User: Which surface does this nanobody cover on its target, a YHS domain-containing protein from a Chloroflexota bacterium?

Target, possibly a single domain: MHHEQQSHHGDNVAIDPVCGMTPDRETARAKGLTSTYKGVEYVFCGKGCKLDFEENPERYLDPNYIPSM

Starting nanobody: DVQLVESGGGLVQPGGSLRLSCAYSGSISHLSDIDWYRQAPGKERELVAGIFYSHARRADSTNYADSVKGRFTISRDSAKNTVYLQMNSLKPEDTAVYYCNADVLRDSGNYDYWGQGTQVTVSS

Advisor: It covers the target's loop and helix from Cys45 to Glu55, along with Met21, Lys31 and Met69. Binder aspartates pair with target Lys31 and Lys47, while CDR2 hydrogen-bonds to target Asp52. Numbering is sequential along each chain and follows no antibody scheme. All structures and binding effects here are computed rather than measured, and may be mistaken.

User: What does the first trial, p.Asp103Leu/p.Gly109Leu in the binder's CDR3, do?

Advisor: It is predicted to be neutral, so the starting design remains the template, the best so far on which each trial builds. Leu103 gives up the salt bridge to target Lys31 but still rests against it, and Leu109 only grazes target Thr22. That bridge may be dispensable.

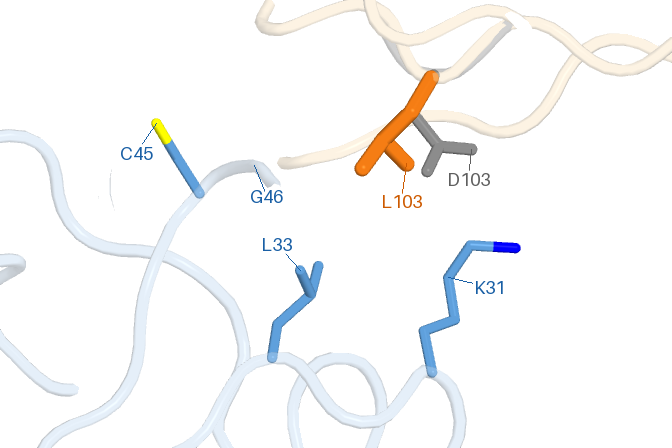
The change p.Asp103Leu near target Lys31 and Leu33, with the old side chain gray, the new orange and target residues blue. These views use one predicted model apiece and draw its polar contacts as dashes; the text goes by what most predictions agree on, which may be fewer bonds.

User: And p.Asp103Leu/p.Asn110Asp?

Advisor: This pair is predicted to bind more tightly and becomes the template. The pose shifts: binder residue 110 moves its hydrogen bond from the backbone of target Cys45 to that of Asp24, despite the like charge, and both new side chains meet target Thr27. Binder Asn63 and Asn101 gain hydrogen bonds to target Lys47 and Lys31, respectively. The resettled pose may outweigh the repulsion.

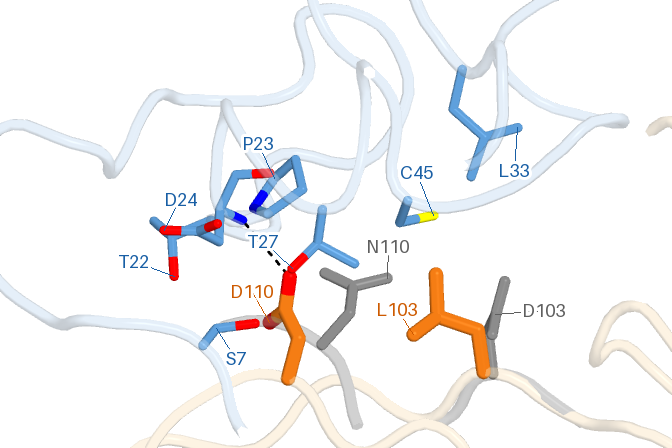
The changes p.Asp103Leu/p.Asn110Asp near target Asp24 and Thr27, with the old binder overlaid on the new pose.

User: What about p.Tyr111Leu/p.Asp112Arg, further along CDR3?

Advisor: It is predicted to be strongly deleterious, and no reliable complex emerges. In the template, Tyr111 hydrogen-bonds to target Gln6 and Asp112 pairs with target Lys31. Arginine would plausibly repel that lysine, though losing the tyrosine may also matter.

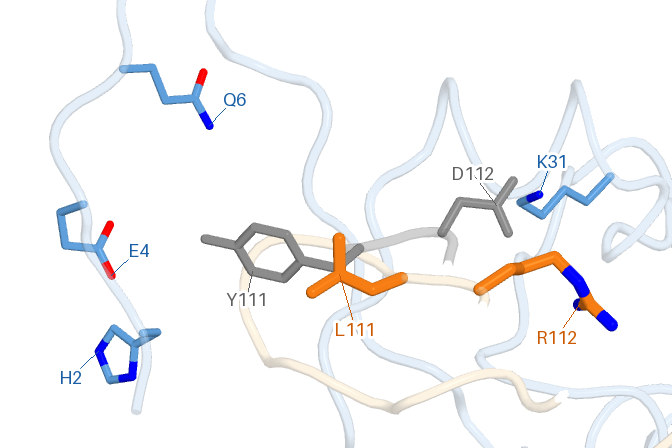
The changes p.Tyr111Leu/p.Asp112Arg beside target Gln6 and Lys31.

User: How does p.Asp35Asn/p.Asn101Ser/p.Asp107Arg fare?

Advisor: It is inferior by the score. CDR1's Asn35 loses the salt bridge to target Lys47, and Ser101 loses the hydrogen bond to target Lys31. In a shifted pose, Arg107's backbone reaches target His9 and binder His55 gains contacts, apparently too little compensation for loosening the hold on the lysines.

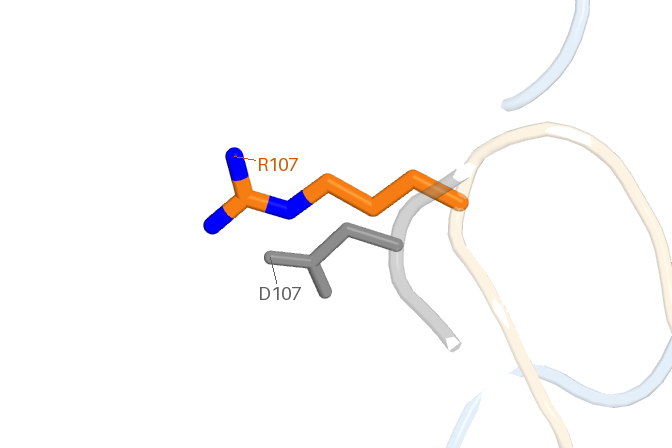
The change p.Asp107Arg, with no target residue near enough to draw.

User: What follows from p.His55Ile/p.Asp110Phe/p.Asp112Glu?

Advisor: These changes are predicted to boost binding and are carried forward. Phe110 replaces an acid beside target Asp24 with a ring lying against Pro23, Thr27, Leu33 and Cys45, a largely nonpolar target patch. Ile55 still touches target Met69, and Glu112 keeps the bridge to target Lys31. Covering that patch is a likely benefit, but the trial does not isolate it.

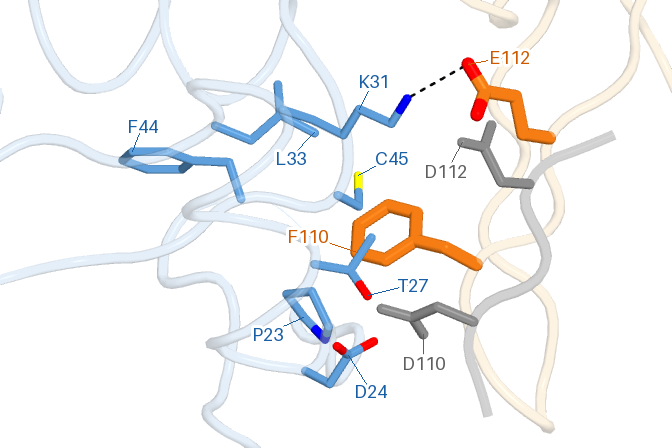
The changes p.Asp110Phe/p.Asp112Glu among target Pro23, Thr27, Lys31 and Leu33.

User: And p.Gly50Asn/p.Phe52His/p.Phe110Tyr?

Advisor: Binding is predicted to diminish sharply, with no dependable pose to inspect. In the template's CDR2, Gly50 skims target Lys47 and Phe52 leans on target Lys47 and Leu51. Making both phenylalanine sites more polar could spoil their packing, or asparagine could crowd the space that glycine leaves.

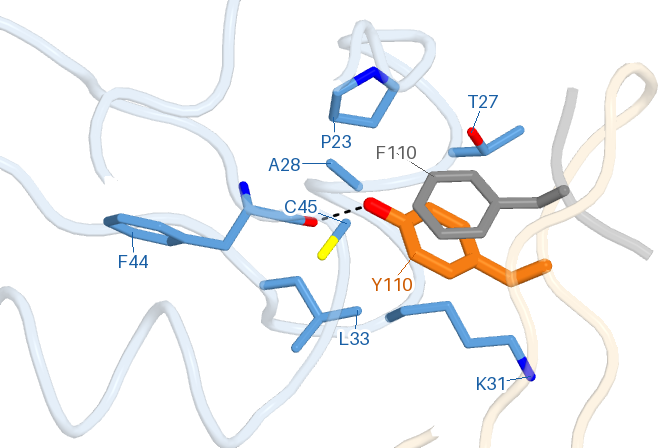
The change p.Phe110Tyr near target Pro23, Leu33 and Phe44.

User: What does p.Ser29Asn/p.Phe110His/p.Glu112Asp do?

Advisor: This variant is predicted to bind more weakly. His110 hydrogen-bonds to the target backbone at Asp24, Phe44 and Cys45 but loses Leu33. Asp112 keeps its salt bridge, and Asn29 makes no lasting contact. The new bonds may not repay the cost of taking a polar ring out of water.

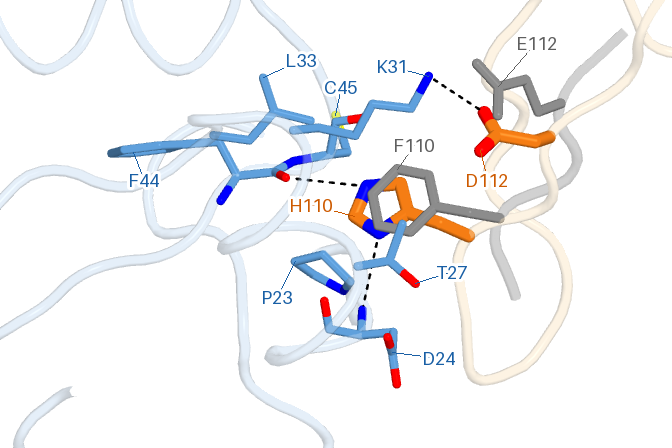
The changes p.Phe110His/p.Glu112Asp with target Asp24, Lys31, Phe44 and Cys45.

User: How about p.Ser54Asn/p.Leu105Gln/p.Glu112Asp?

Advisor: It is far inferior by the score and yields no trustworthy pose. The template's Ser54 hydrogen-bonds to target Asp52, while Leu105 nestles against target Met21, Pro23 and Cys45. Glutamine probably suits those nonpolar neighbours poorly, and asparagine may not fit where the smaller serine does.

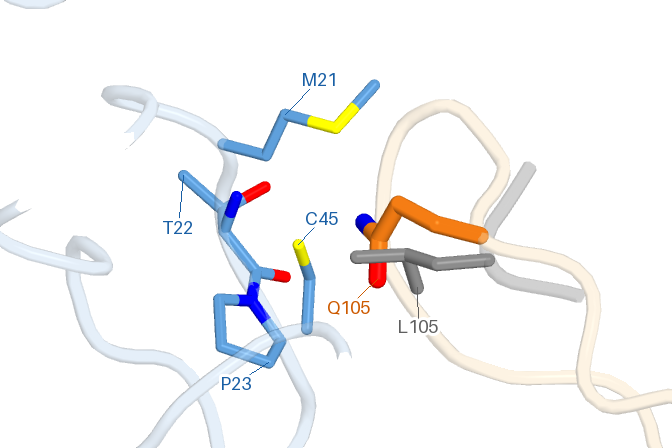
The change p.Leu105Gln beside target Met21, Pro23 and Cys45.

User: What happens with p.Ser29Asn/p.Gly109Leu?

Advisor: The pair is predicted to be beneficial and gives the new template. Previously out of steady contact, these positions now merely brush target Met21 and Asp24, respectively. However, the unchanged binder Leu31 settles against target Cys19, Cys45 and Met69. The benefit may therefore be indirect, through loop shape, and neither change can claim it alone.

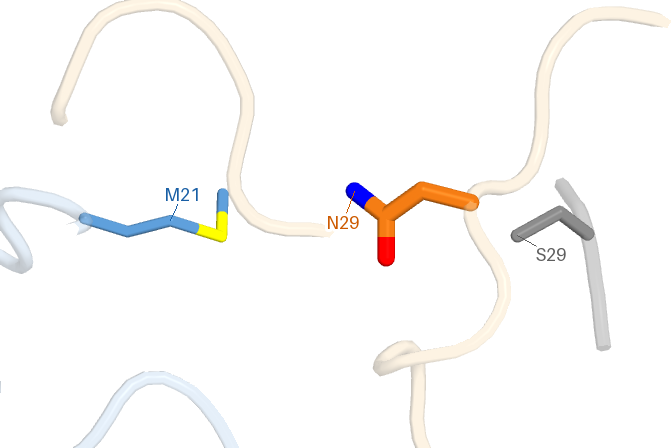
The change p.Ser29Asn near target Met21, with the old binder overlaid on the new pose.

User: And p.Asp33Glu/p.Phe52Thr/p.Phe110Ile?

Advisor: This design is predicted to bind much more weakly. Glu33 gains a salt bridge to target Lys47 and Thr52 a hydrogen bond to the backbone of target Gly48. Yet Ile110 misses target Pro23 and Cys45, and binder Leu31 leaves target Cys19 and Cys45. The polar gains seem a poor trade for that packing.

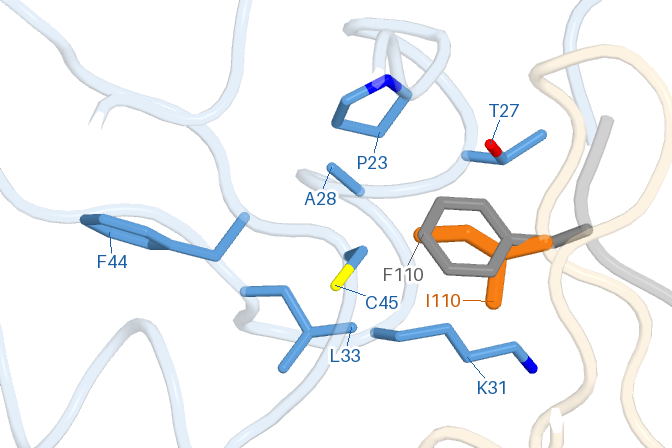
The change p.Phe110Ile near target Thr27, Ala28 and Leu33.

User: What of p.Leu31Phe/p.Phe110Trp/p.Glu112Leu?

Advisor: Together they are predicted to be highly deleterious. Trp110 retains most of phenylalanine's contacts, but Phe31 loses leucine's hold on the target, and Leu112 cannot form a salt bridge with target Lys31. Those losses could explain the result, leaving tryptophan's own effect uncertain.

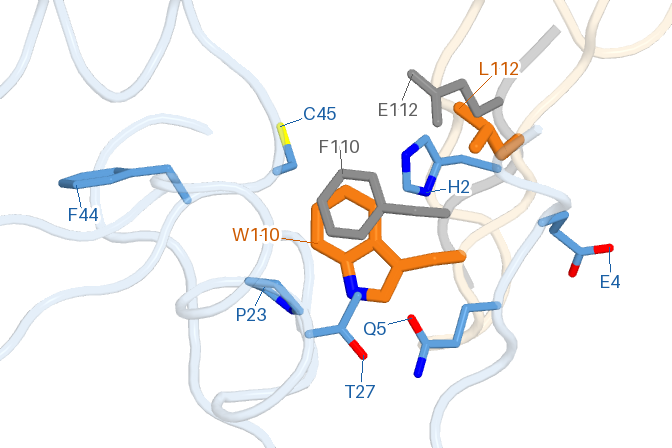
The changes p.Phe110Trp/p.Glu112Leu with target Pro23, Thr27 and Cys45.

User: How does p.Leu31Tyr/p.Asp35Phe/p.Leu109Ile compare?

Advisor: By the score, it is greatly inferior. Tyr31 keeps target Met69 but loses Cys19 and Cys45, Phe35 forfeits the bridge to target Lys47, and Ile109 has no stable contact. As with phenylalanine, a ring at binder position 31 appears to fit less well than leucine.

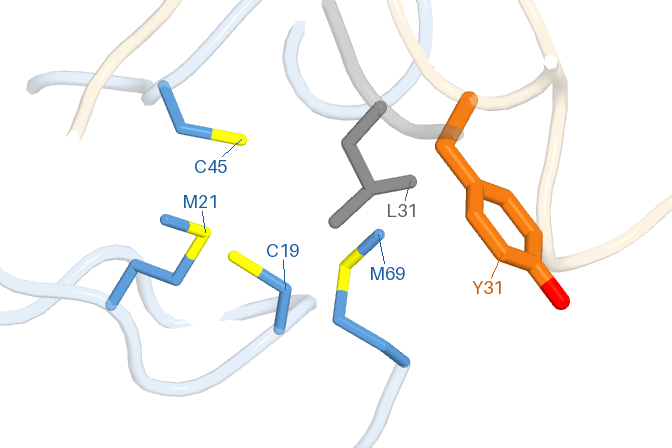
The change p.Leu31Tyr near target Cys19, Cys45 and Met69.

User: And p.Phe52Ser/p.Ile55Gln/p.Phe110Val?

Advisor: These are predicted to diminish binding greatly. Ser52 and Gln55 add hydrogen bonds, but binder residues 55 and 31 both lose target Cys19 and Met69. The small Val110 reaches only Pro23 and Cys45 of its target patch. Again, added polar bonds apparently fail to replace nonpolar coverage.

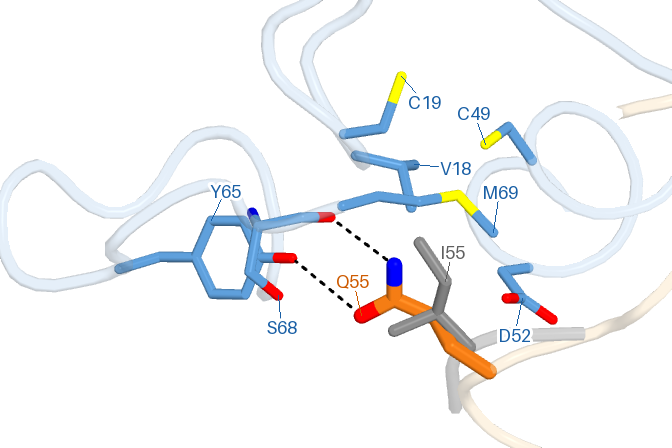
The change p.Ile55Gln among target Val18, Asp52, Tyr65 and Ser68.

User: What does p.His30Ile/p.Leu103Asp/p.Glu112Asp give?

Advisor: It is predicted to bind more weakly. Asp103 regains its bridge to target Lys31 alongside Asp112, while Ile30 retains little of histidine's contact with target Met69, and binder Ser108 stops packing against target Thr22. Extra negative charge near the lysine does not seem to offset these losses.

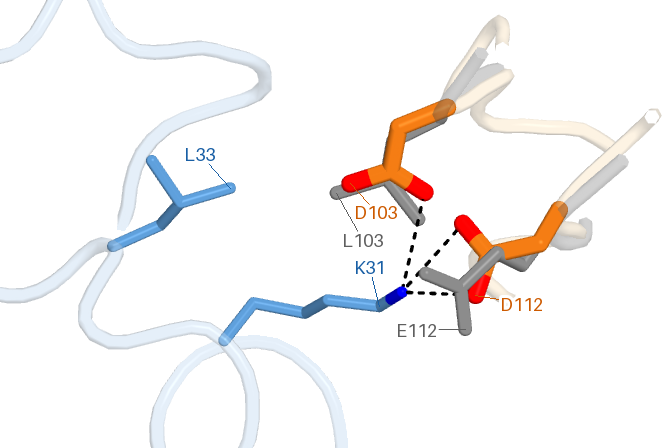
The changes p.Leu103Asp/p.Glu112Asp beside target Lys31 and Leu33.

User: And p.Leu103Asp/p.Phe110His/p.Glu112Asp?

Advisor: That combination is predicted to be severely deleterious. Asp103 bridges to target Lys31, but Asp112 now hardly reaches it. His110 loses target Pro23, Ala28, Leu33 and Cys45, and binder Leu31 slips off the target cysteines, suggesting that packing suffers in both loops.

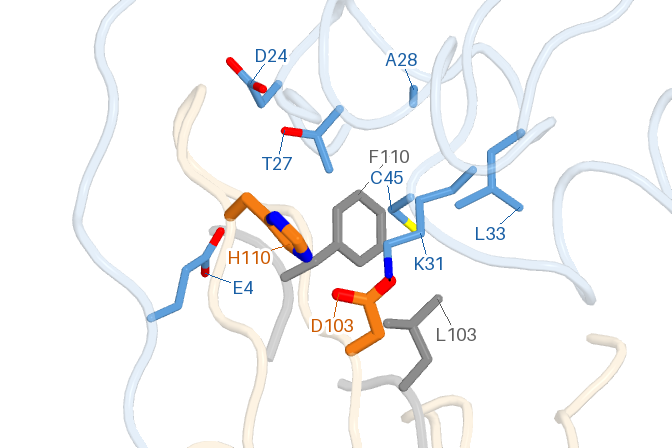
The changes p.Leu103Asp/p.Phe110His near target Thr27, Lys31 and Leu33.

User: What about p.Phe52Gly/p.Ser108Leu?

Advisor: Much weaker binding is predicted. Without a side chain, Gly52 loses target Gly48 and scarcely meets Lys47. Leu108 still touches target Thr22 but lacks serine's hydrogen bonds to it, and binder Leu31 again leaves the cysteines. Either the missing ring or the missing hydroxyl could be responsible.

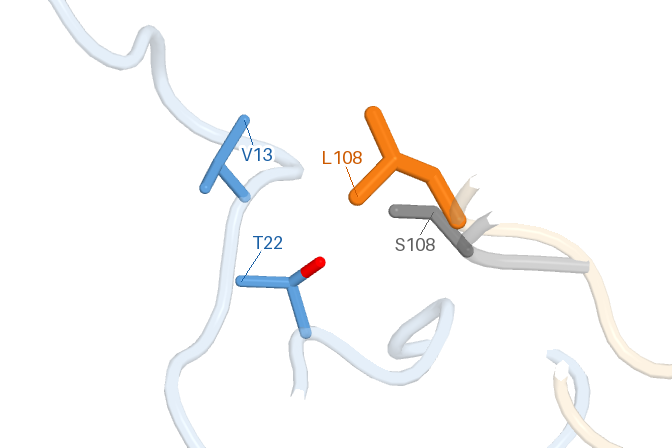
The change p.Ser108Leu near target Val13 and Thr22.

User: How does p.Phe110Asn/p.Glu112Asp fare?

Advisor: Restoring these starting residues is far inferior by the score. Asp112 keeps the bridge to target Lys31, whereas Asn110 trades the whole nonpolar patch for a hydrogen bond to the backbone of target Cys45. Binder Leu31 and Leu105 also lose contacts. Removing the ring is the likelier cause.

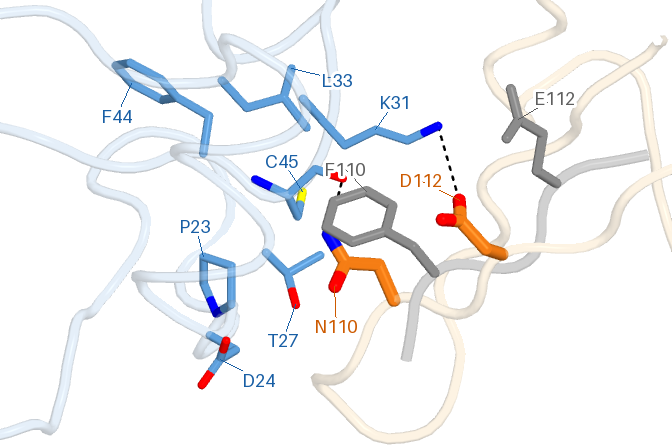
The changes p.Phe110Asn/p.Glu112Asp with target Pro23, Lys31 and Cys45.

User: And p.Asp33Trp/p.Ala56Arg/p.Phe110Lys?

Advisor: They are predicted to diminish binding drastically, leaving no credible pose. The template's Asp33 sits against target Gly46 and Lys47, and Ala56 against target Asp52. Bulky replacements may clash there, while Lys110 would bring a charge onto the nonpolar patch.

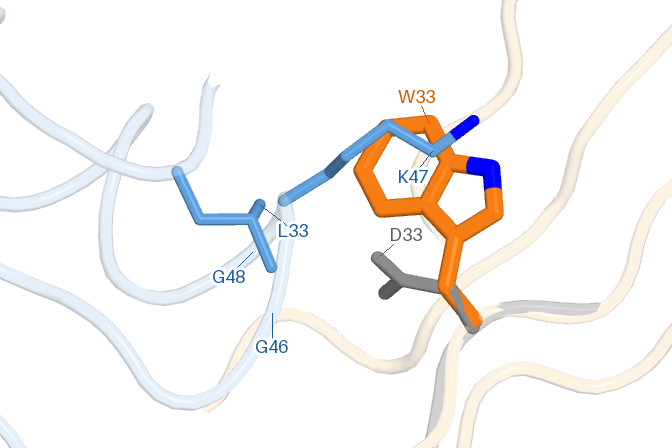
The change p.Asp33Trp near target Gly46 and Lys47, with the variant overlaid on the earlier design's pose.

User: Which design comes out best, and what does this target want?

Advisor: The template carrying p.Ser29Asn/p.His55Ile/p.Asp103Leu/p.Gly109Leu/p.Asn110Phe/p.Asp112Glu is best. It is predicted to bind far more tightly than the start, with a confidently modelled interface.

Final sequence: DVQLVESGGGLVQPGGSLRLSCAYSGSINHLSDIDWYRQAPGKERELVAGIFYSIARRADSTNYADSVKGRFTISRDSAKNTVYLQMNSLKPEDTAVYYCNALVLRDSLFYEYWGQGTQVTVSS

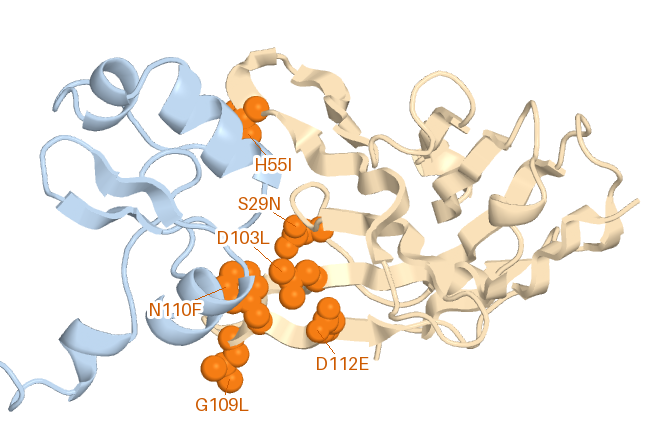
The whole final complex, with the target pale blue, the binder pale orange and side chains that differ from the start as orange spheres.

The predictions favor nonpolar packing around target Cys45, flanked by acids facing the target's lysines. On the binder, that means phenylalanine at 110 for the target's Pro23 and Leu33 patch, leucine at 105 for target Met21, and aliphatic Leu31 and Ile55 for target Cys19 and Met69. Binder Asp35 and Glu112 supply the charges for Lys47 and Lys31, while binder Phe52 and Leu103 lie against those same lysines. Small binder residues complete the fit: Asp33 at the backbone of target Lys47, Ser54 and Ala56 at target Asp52, and Ser108 at target Thr22.

Because the changes come in groups, these preferences are inferences. The predictions argue against polar or smaller residues at binder positions 52 and 110, rings at 31, removing the acids at 35 and 112, and gaining hydrogen bonds at the expense of nonpolar packing.